The target was 2-dehydropantoate 2-reductase from Bacillota.

Target sequence: MKFLIYGAGVIGSIFAGKLASVGYNVTVLARNQRYEDMTANGIILQNAYSDRKEVSKVRVIDHLEPSDVYDYILVIMQKTQVNSVLPYLAKNQSENIVFVVNNPLGYDEWLKCIGQKRLMIGFPAAGGELKNGVVNYFIGRGIARAFQTTTFGELDGKTTSRLTALVKAFNRSHIPTVTSSNMDAWQKTHVALVTSIANALYIHKSNNYALSKSTKDIQLMIQGIKEGFQVIEALGYKVTPRKLHYFKLG

Starting minibinder: MKKKFSFSFTIKSKDEFILTIDGKKYKQTVKSVKEILRSLGPFSKWKAESVAEIVLSYLLSKV

A model of the two together, with the target as the first chain:
């Protein structure tokens, strides 16, 4: 099973490093300093609660050619960056393009360029910081809680062999992973939660200890989550027959 | 009925809320949120979104 990780940020590095560590064929598309660092040193991961570094060597490219074919291409970048790479993904002959991109506005542009047959959606339950070529990371462990896990799905909500194989590869790579039959609703609710918590942290310059002392800001965070869910629910009437909660992007 | 996914958020009082995700309930309080925030390591150089993911993971943990 051959993977391209299109994007060498925190999430891309976590996925590429974990997949490579168990023997999958992994290529990463990277540019500039990240290309040079990964080429020379590999992917360097360090769990947030450990002092041990995990090093994985991967193939690194800076351009995607049409005939450079993978079983899965995972697109892992900000939505604003995706438009510039869509032409290269459309021309590339790989059959499965998985967007692991926060996209609150839907997938119509991606559908037009890539087509539903090639397109899958993902959402990472992971995070961290890239500094001096080292990714300090955490991965959500969904042993008893599916919402805490990396999630993949089809746009139509069906379970397919390509979806099952992708999820199996991630679980074998120690990235707890599940499927969702409604990736849009899942993503919207998750972002509503994360945005409200992140905004409260920003008020305190990301100092979690300072936020812990502010009852008022925690109460505002809780109210923000409620308001985000109310918006999603109201808009769900306009987008699907089922009621869904609208999320707010930070 | 296709693409079914259920969720809700209920504020029980000024200091207590219930988050329901796909039928499972997670009861939390302002006190429990403070305890979570105090129990985390120093992530002062991490992006707030990444710290928020850790906080969310603990909010969805059974107490």
């Amino acid at each position: 099973m051959k993977f391209l990780i299109y994007g060498a940020g925190v999430i891309g590095s976590i996925f590429a490093g974990k997949l490579a560590s168990v023997g999958y064929n992994v290529t990463v598309l990277a540019r500039n300093q990240r290309y040079e660092d990964m080429t020379a040193n590999g992917i360097i991961l360090q769990n947030a609660y450990s002092d041990r570094k995990e090093v994985s060597k991967v193939r690194v490219i800076d351009h995607l050619e049409p005939s450079d074919v993978y079983d899965y291409i995972l697109v892992i970048m900000q939505k604003t960056q995706v438009n510039s790479v869509l032409p290269y993904l459309a021309k590339n002959q790989s059959e499965n393009i998985v967007f692991v991109v926060n996209n609150p506005l839907g997938y119509d542009e991606w559908l037009k360029c890539i087509g539903q047959k090639r397109l899958m959606i993902g959402f990472p339950a992971a995070g961290g910081e890239l500094k001096n070529g080292v990714v300090n990371y955490f991965i959500g462990r969904g042993i008893a809680r599916a919402f805490q896990t990396t999630t993949f799905g089809e746009l139509d909500g069906k379970t397919t062999s390509r979806l099952t194989a992708l999820v199996k590869a991630f679980n074998r790579s120690h990235i707890p992973t599940v499927t969702s039959s409604n990736m849009d609703a899942w993503q919207k609710t998750h972002v509503a939660l994360v945005t409200s918590i992140a905004n409260a942290l920003y008020i305190h310059k990301s100092n979690n200890y300072a936020l812990s002392k502010s009852t008022k800001d925690i109460q505002l965070m809780i109210q923000g989550i409620k308001e985000g869910f109310q918006v999603i629910e109201a808009l769900g009437y306009k987008v699907t027959p089922r009621k869904l909660h609208y999320f707010k992007l930070g | 009925m296709k693409k079914k996914f259920s969720f809700s958020f209920t504020i029980k009082s000024k200091d207590e809320f219930i988050l329901t995700i796909d039928g499972k309930k997670y009861k939390q309080t302002v006190k429990s949120v403070k305890e979570i925030l105090r129990s985390l390591g120093p992530f002062s150089k991490w992006k707030a979104e990444s710290v928020a993911e850790i906080v969310l993971s603990y909010l969805l943990s059974k107490v």

All structures and binding outcomes here were computed, and none was measured.

The first mutant of the binder carried p.Lys3Phe/p.Tyr26Gln/p.Ser50Asn/p.Leu56Trp. Lys3 had grazed the target's Ser181 and Asn182, Tyr26 had rested on its Arg145, and Leu56 on its Leu193. Ser50 had lain against target Gly127 and Gly128, hydrogen-bonding to the latter's backbone. The mutant's predicted affinity sank below that of the starting binder, which remained the working design. Trp56 reached further across the target, to Phe123, Trp186, His190 and Val194, but Phe3 and Gln26 found no lasting partner, and Asn50 kept only the hydrogen bond. Those losses may have outweighed the tryptophan's gains.

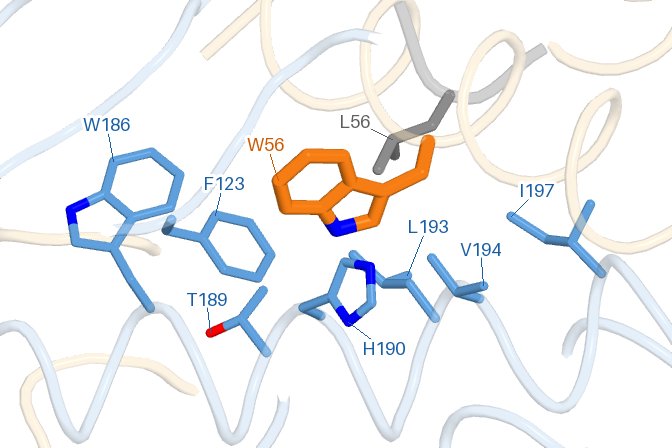
The p.Leu56Trp swap, old side chain in gray and new in orange, with target residues including Phe123, Trp186, His190 and Leu193 in blue. These views use one predicted model apiece and draw its polar contacts as dashes; the text follows the consensus of the predictions, so the two can differ.

Next came p.Leu37Glu/p.Lys45Ile. Leu37, in the binder's first helix, had nestled among target Asn208, Leu211, Ser212 and Ile218, while Lys45, in a loop, had sat near the like charge of target Lys131. This mutant was predicted to bind far less tightly than the working design. It had no reliable bound position, so new contacts could not be read. A plausible cause was the cost of pushing a charged glutamate into a partly oily niche.

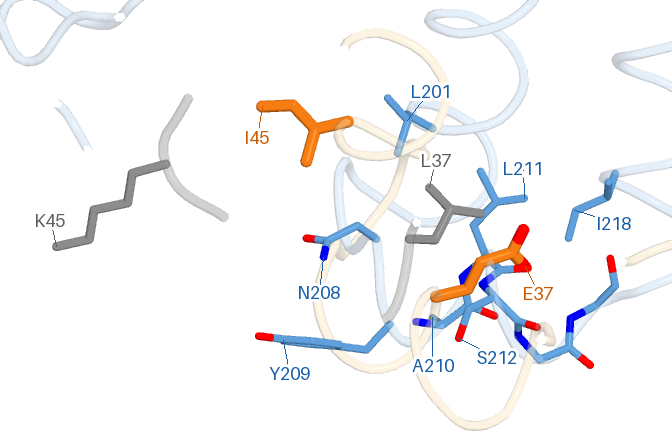
The p.Leu37Glu/p.Lys45Ile swaps overlaid on the earlier pose, with target Asn208, Leu211, Ser212 and Ile218.

The mutant p.Lys3Tyr/p.Leu37Thr/p.Pro42Val/p.Ala48Leu changed the same leucine and the lightly engaged Lys3. Pro42 had brushed target Tyr209, and Ala48, in the binder's second helix, had touched target Ala198 and Tyr202. The modeling suggested that these swaps greatly loosened binding, and no convincing complex emerged. Threonine, shorter and more polar, may have filled the leucine's niche poorly, though the other swaps could share the blame.

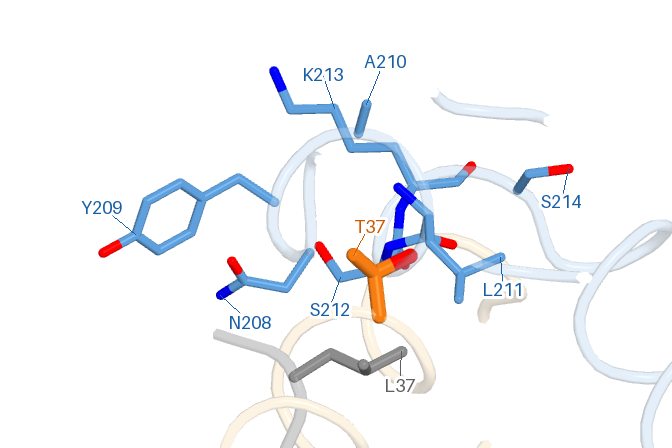
The p.Leu37Thr swap overlaid on the earlier pose, near target Asn208, Tyr209, Leu211 and Ser212.

Both swaps in p.Val51Ile/p.Glu53Gln fell in the second helix. Val51 had touched target Leu201, and Glu53 had leaned on target Phe138 while hydrogen-bonding to its His190. Here, predicted binding was essentially unaffected, and the swaps were not kept. Ile51 additionally reached target Ser206, and Gln53 stayed against both old partners without the hydrogen bond. Such similar shapes probably disturbed little, and the charge at position 53 appeared dispensable.

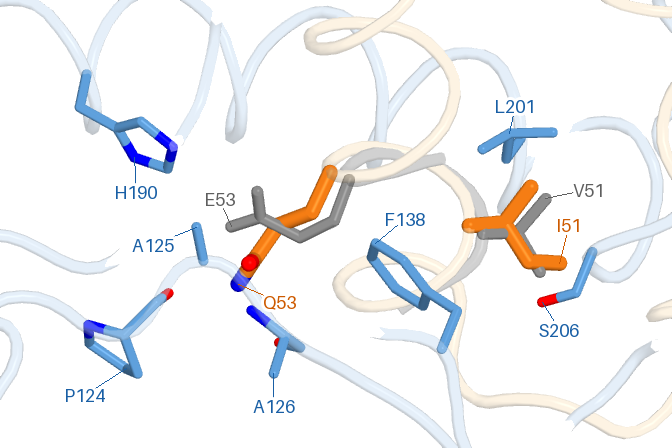
The p.Val51Ile/p.Glu53Gln swaps with target Phe138, His190, Leu201 and Ser206.

In p.Phe17Arg/p.Ala52Gln/p.Glu53Asp/p.Leu56Arg, Glu53 changed along with several nonpolar residues. Phe17 had met the target's Ile222, Ala52 its Ile197 and Ala198, and Leu56 its Leu193. Computed affinity fell far below the working design's, and the binder could not be placed with confidence. The target's hydrophobic helices were likely poor partners for charged and polar groups, which must shed water to be buried.

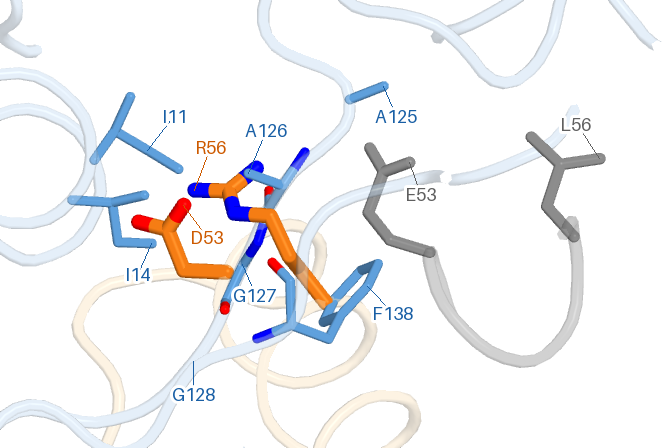
The p.Glu53Asp/p.Leu56Arg swaps overlaid on the earlier pose, with target Ala125, Ala126, Gly127, Gly128 and Phe138.

The pair p.Lys14Thr/p.Tyr26Asp replaced a loop lysine that had touched target Gln219 and the third-strand tyrosine that had lain on target Arg145. Together, these swaps were expected to leave the binder holding far less tightly, and they yielded no trustworthy pose. Losing the tyrosine may have mattered, as in the first mutant, but such modest contacts did not explain so large a drop.

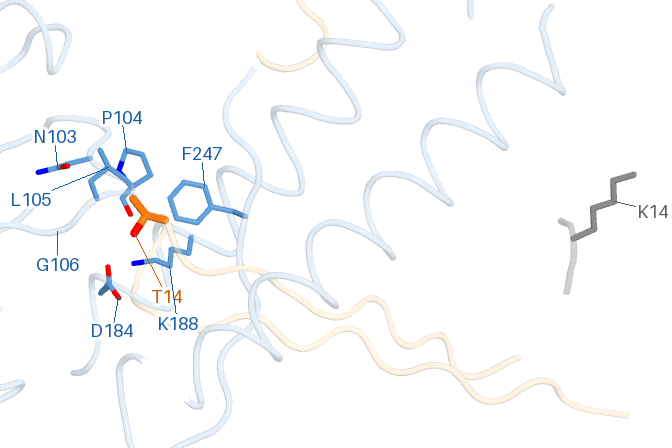
The p.Lys14Thr swap overlaid on the earlier pose, with target Asn103, Pro104, Asp184 and Lys188.

Then came p.Phe9Arg/p.Ile11Thr/p.Leu37Phe/p.Arg38Leu. On the binder's first strand, Phe9 had sat among target Ile222, Ile225, Lys226 and Phe229, with binder Ile11 sharing part of that patch. Arg38, next to Leu37 and its niche, had skimmed target Tyr209 and Ser212. The model pointed to much looser binding and offered no dependable arrangement. Arginine at position 9 was a likely culprit, bringing positive charge to a greasy surface beside a lysine, but its effect was not isolated.

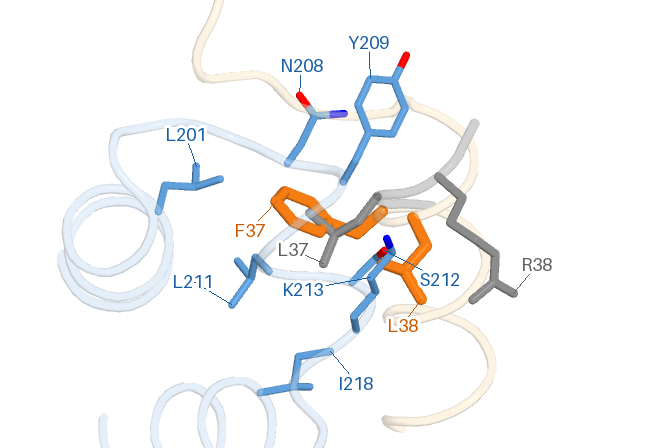
The p.Leu37Phe/p.Arg38Leu swaps overlaid on the earlier pose, near target Tyr209, Leu211, Ser212 and Ile218.

In p.Val33Met/p.Leu37Asp/p.Phe43Trp/p.Lys62Glu, the old Val33 and Leu37 had both touched target Ile218, Phe43 had touched the target's Ala48, and Lys62 had lacked a steady partner. Predicted binding suffered badly, and the bound position was again uncertain. Every mutant lacking Leu37 had now fared this way, suggesting that both its shape and its oiliness mattered, although it never changed alone.

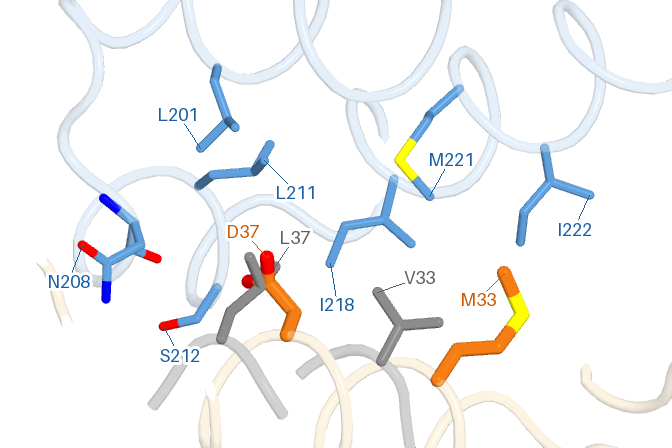
The p.Val33Met/p.Leu37Asp swaps overlaid on the earlier pose, with target Leu211, Ile218, Met221 and Ile222.

The next mutant was p.Phe7Ala/p.Asp15Asn/p.Lys45Ser/p.Glu53Gln. Phe7 had covered the target's Thr189, Phe229 and Ile232, Asp15 had hydrogen-bonded to its Gln219, Lys45 had faced its Lys131, and Glu53 had engaged its Phe138 and His190. Predicted affinity rose above the starting binder's, and this became the working design.

Ser45 hydrogen-bonded to target Glu129, while Asn15 and Gln53 preserved their predecessors' hydrogen bonds and Ala7 gave up target Ile232. Trading a charge repulsion for a hydrogen bond at position 45 was an appealing explanation, though no single swap could claim the gain.

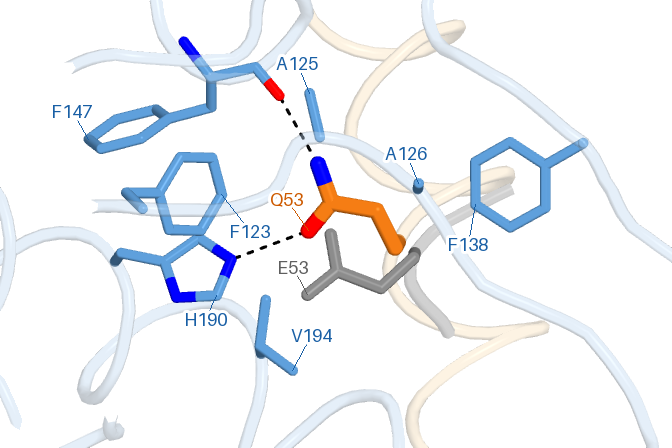
The p.Glu53Gln swap among target Phe123, Phe138, Phe147 and His190.

On that background came p.Ala7Leu/p.Ala48Glu. The binder's Ala7 had touched target Thr189 and Phe229, and its Ala48 had touched target Ala198 and Tyr202. The prediction was that this mutant bound less tightly than the working design. Leu7 regained target Ile232 and Glu48 added target Leu201, but binder Ile11 slipped off target Ile222, and binder Lys34 off target Ser212. A carboxylate on a largely nonpolar patch may have cost more than the added contact repaid.

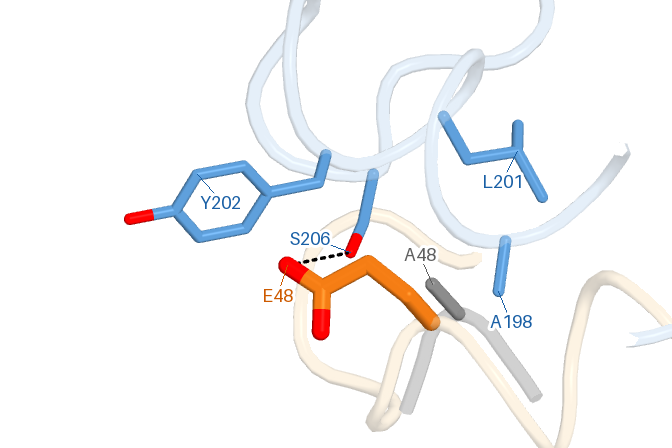
The p.Ala48Glu swap beside target Ala198, Leu201, Tyr202 and Ser206.

The pair p.Val33Trp/p.Gln53Met replaced the valine on target Ile218 and the glutamine that had engaged target Phe138 and His190. The modeled complex suggested that this loosened binding. Trp33 spread onto target Ile197, Met221 and Ile225, while Met53 moved to target Ala125 and Val194, abandoning the hydrogen bond. The lost polar contact, crowding by the tryptophan, or both could have been responsible.

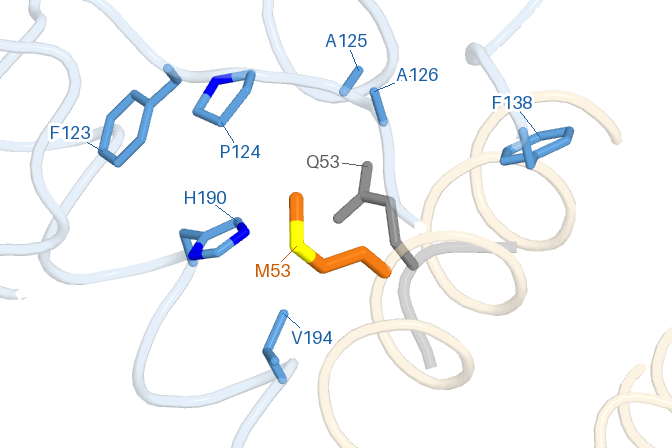
The p.Gln53Met swap with target Ala125, Phe138, His190 and Val194.

In p.Phe43Arg/p.Ile54Glu, the old loop phenylalanine had rested on the target's Ala48, and the second-helix isoleucine on its Phe138. With these swaps, predicted binding improved greatly, and the mutant became the working design.

Arg43 lay against target Asn208, with a backbone hydrogen bond between them. Glu54 kept the contact with target Phe138 and hydrogen-bonded to target Tyr49, while binder Gln53 picked up target Phe123 and Gln148. Long charged side chains can rest their carbon stems on a surface while their tips meet water or a polar partner, which may have suited these target loops. The two swaps' contributions were not separated.

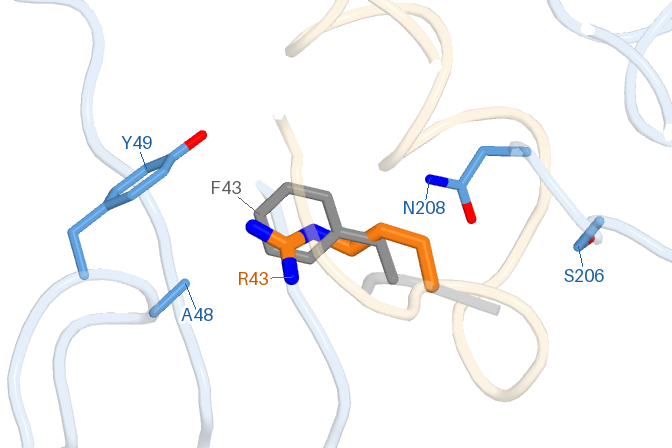
The p.Phe43Arg swap with target Ala48, Tyr49, Ser206 and Asn208.

Next was p.Ser8Glu/p.Lys34Ile. Ser8 had only brushed target Phe229, whereas Lys34 had lain along target Ser212, Thr215 and Ile218, hydrogen-bonding to the threonine. Expected affinity stayed about level, so the working design stood. Glu8 remained at the fringe, and Ile34 lost target Thr215 but held the rest. The lysine's hydrogen bond was perhaps worth little, or isoleucine's nonpolar contact made up for it.

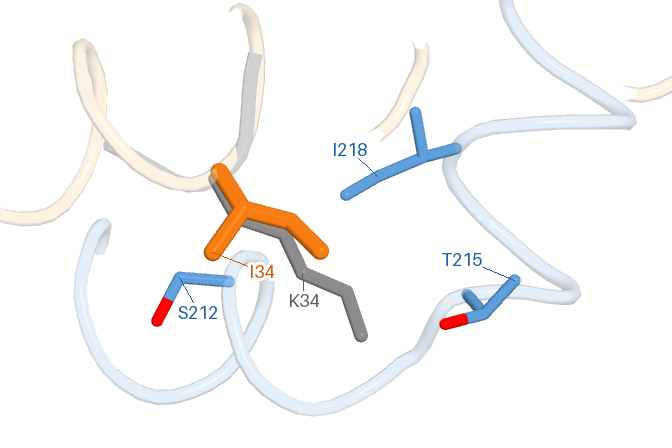
The p.Lys34Ile swap against target Ser212, Thr215 and Ile218.

The mutant p.Met1Ser/p.Ala7Asn/p.Ala48Phe/p.Leu60Val spanned the binder. Met1 had grazed the target's Gly157 and Ser181, Ala7 had touched its Thr189, Ala48 its Ala198 and Tyr202, and Leu60 its Phe147. It was predicted to bind about as tightly as the working design and was not carried forward. Asn7 hydrogen-bonded to target Thr189, Phe48 added target Leu201 and Val60 added target Ala146. Meanwhile Ser1 had no stable contact, and binder Phe5 lost target Phe147 and Trp186. Gains and losses may have canceled, and position 48 evidently had room for a ring.

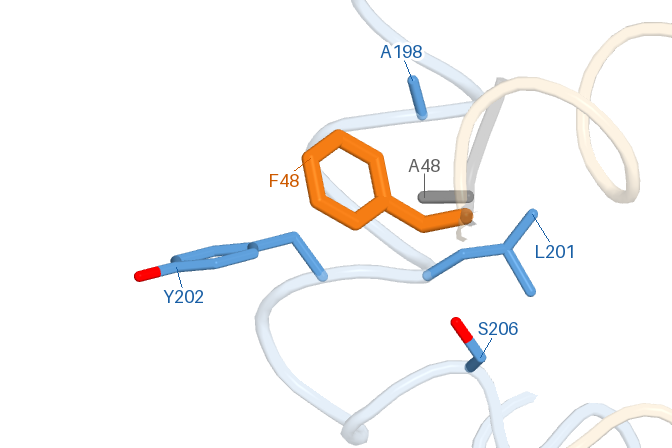
The p.Ala48Phe swap beside target Ala198, Leu201, Tyr202 and Ser206.

Near the binder's N-terminus, p.Lys3Asp/p.Phe5Trp replaced a lysine that had scarcely reached target Ser181 and a phenylalanine set among target Phe147, Ala185, Trp186 and Thr189. The modeled complex suggested no real change in binding, and the working design was retained. Asp3 had no consistent partner, and Trp5 kept only target Ala185 and Thr189. This loop probably tolerated a less exact fit.

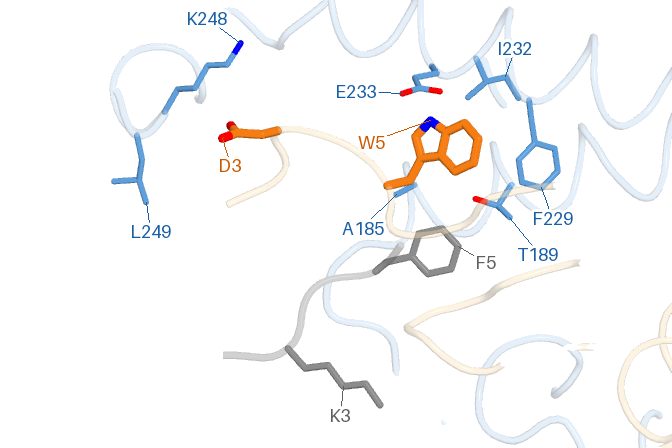
The p.Lys3Asp/p.Phe5Trp swaps, with the old binder overlaid on the new pose, near target Ala185, Thr189, Phe229 and Ile232.

In p.Val33Tyr/p.Ser50Thr, the valine had touched target Ile218 and Met221, and the serine had hugged target Gly127 and Gly128, hydrogen-bonding to the latter's backbone. Predicted affinity sank far below the working design's. Tyr33 added target Ile197, but Thr50 lost the hydrogen bond, and binder Ile11 came away from target Ile222 and Gln223. A bulky ring at position 33 may have strained the fit, and threonine's extra methyl may have sat awkwardly against the glycines.

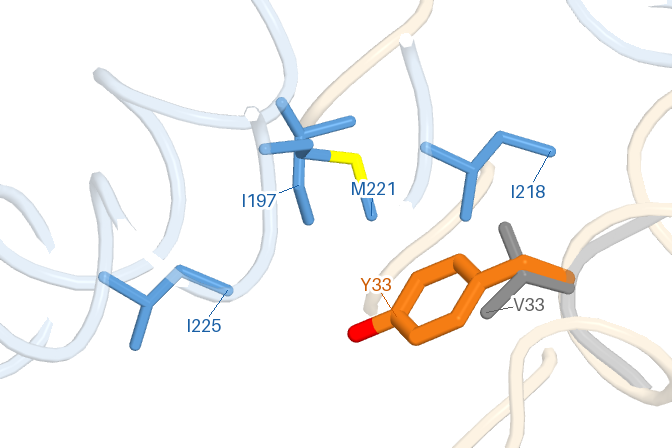
The p.Val33Tyr swap among target Ile197, Ile218, Met221 and Ile225.

The best design overall carried p.Phe7Ala/p.Asp15Asn/p.Phe43Arg/p.Lys45Ser/p.Glu53Gln/p.Ile54Glu. It was predicted to bind far better than the starting binder, with a confidently modeled interface.

Final sequence: MKKKFSASFTIKSKNEFILTIDGKKYKQTVKSVKEILRSLGPRSSWKAESVAQEVLSYLLSKV

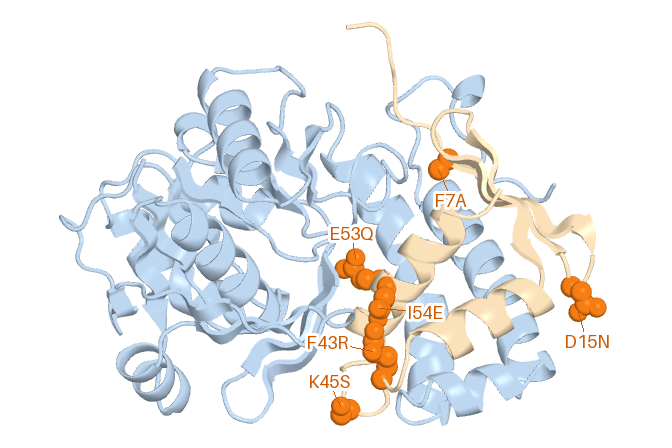
The whole final complex, with the target in pale blue, the binder in pale orange and the side chains that differ from the start as orange spheres.

The predictions favored a binder with a hydrophobic face against the target's helices. Binder Phe9, Ile11 and Phe17 gathered around target Ile222, binder Val33 met target Ile218, and binder Leu37 sat by target Leu211. Binder Val51, Ala52, Val55 and Leu56 covered the ridge of target Leu193, Ile197 and Leu201, while binder Trp46, never varied, lay across the target's strands.

Around that face, the predictions favored polar side chains with specific partners: binder Ser45 for target Glu129, a small Ser50 for the target's Gly128 backbone, Gln53 near its Phe138 and Gln148, Glu54 for its Tyr49, and Arg43 beside its Asn208. Binder positions 1, 3, 5, 8, 34 and 60 looked forgiving.

The changes to avoid were replacing Leu37, putting charge on the hydrophobic face or at position 48, and enlarging positions 33 and 50. Because swaps always came in groups, these preferences remained inferences, but added contact alone was repeatedly not enough to improve predicted binding.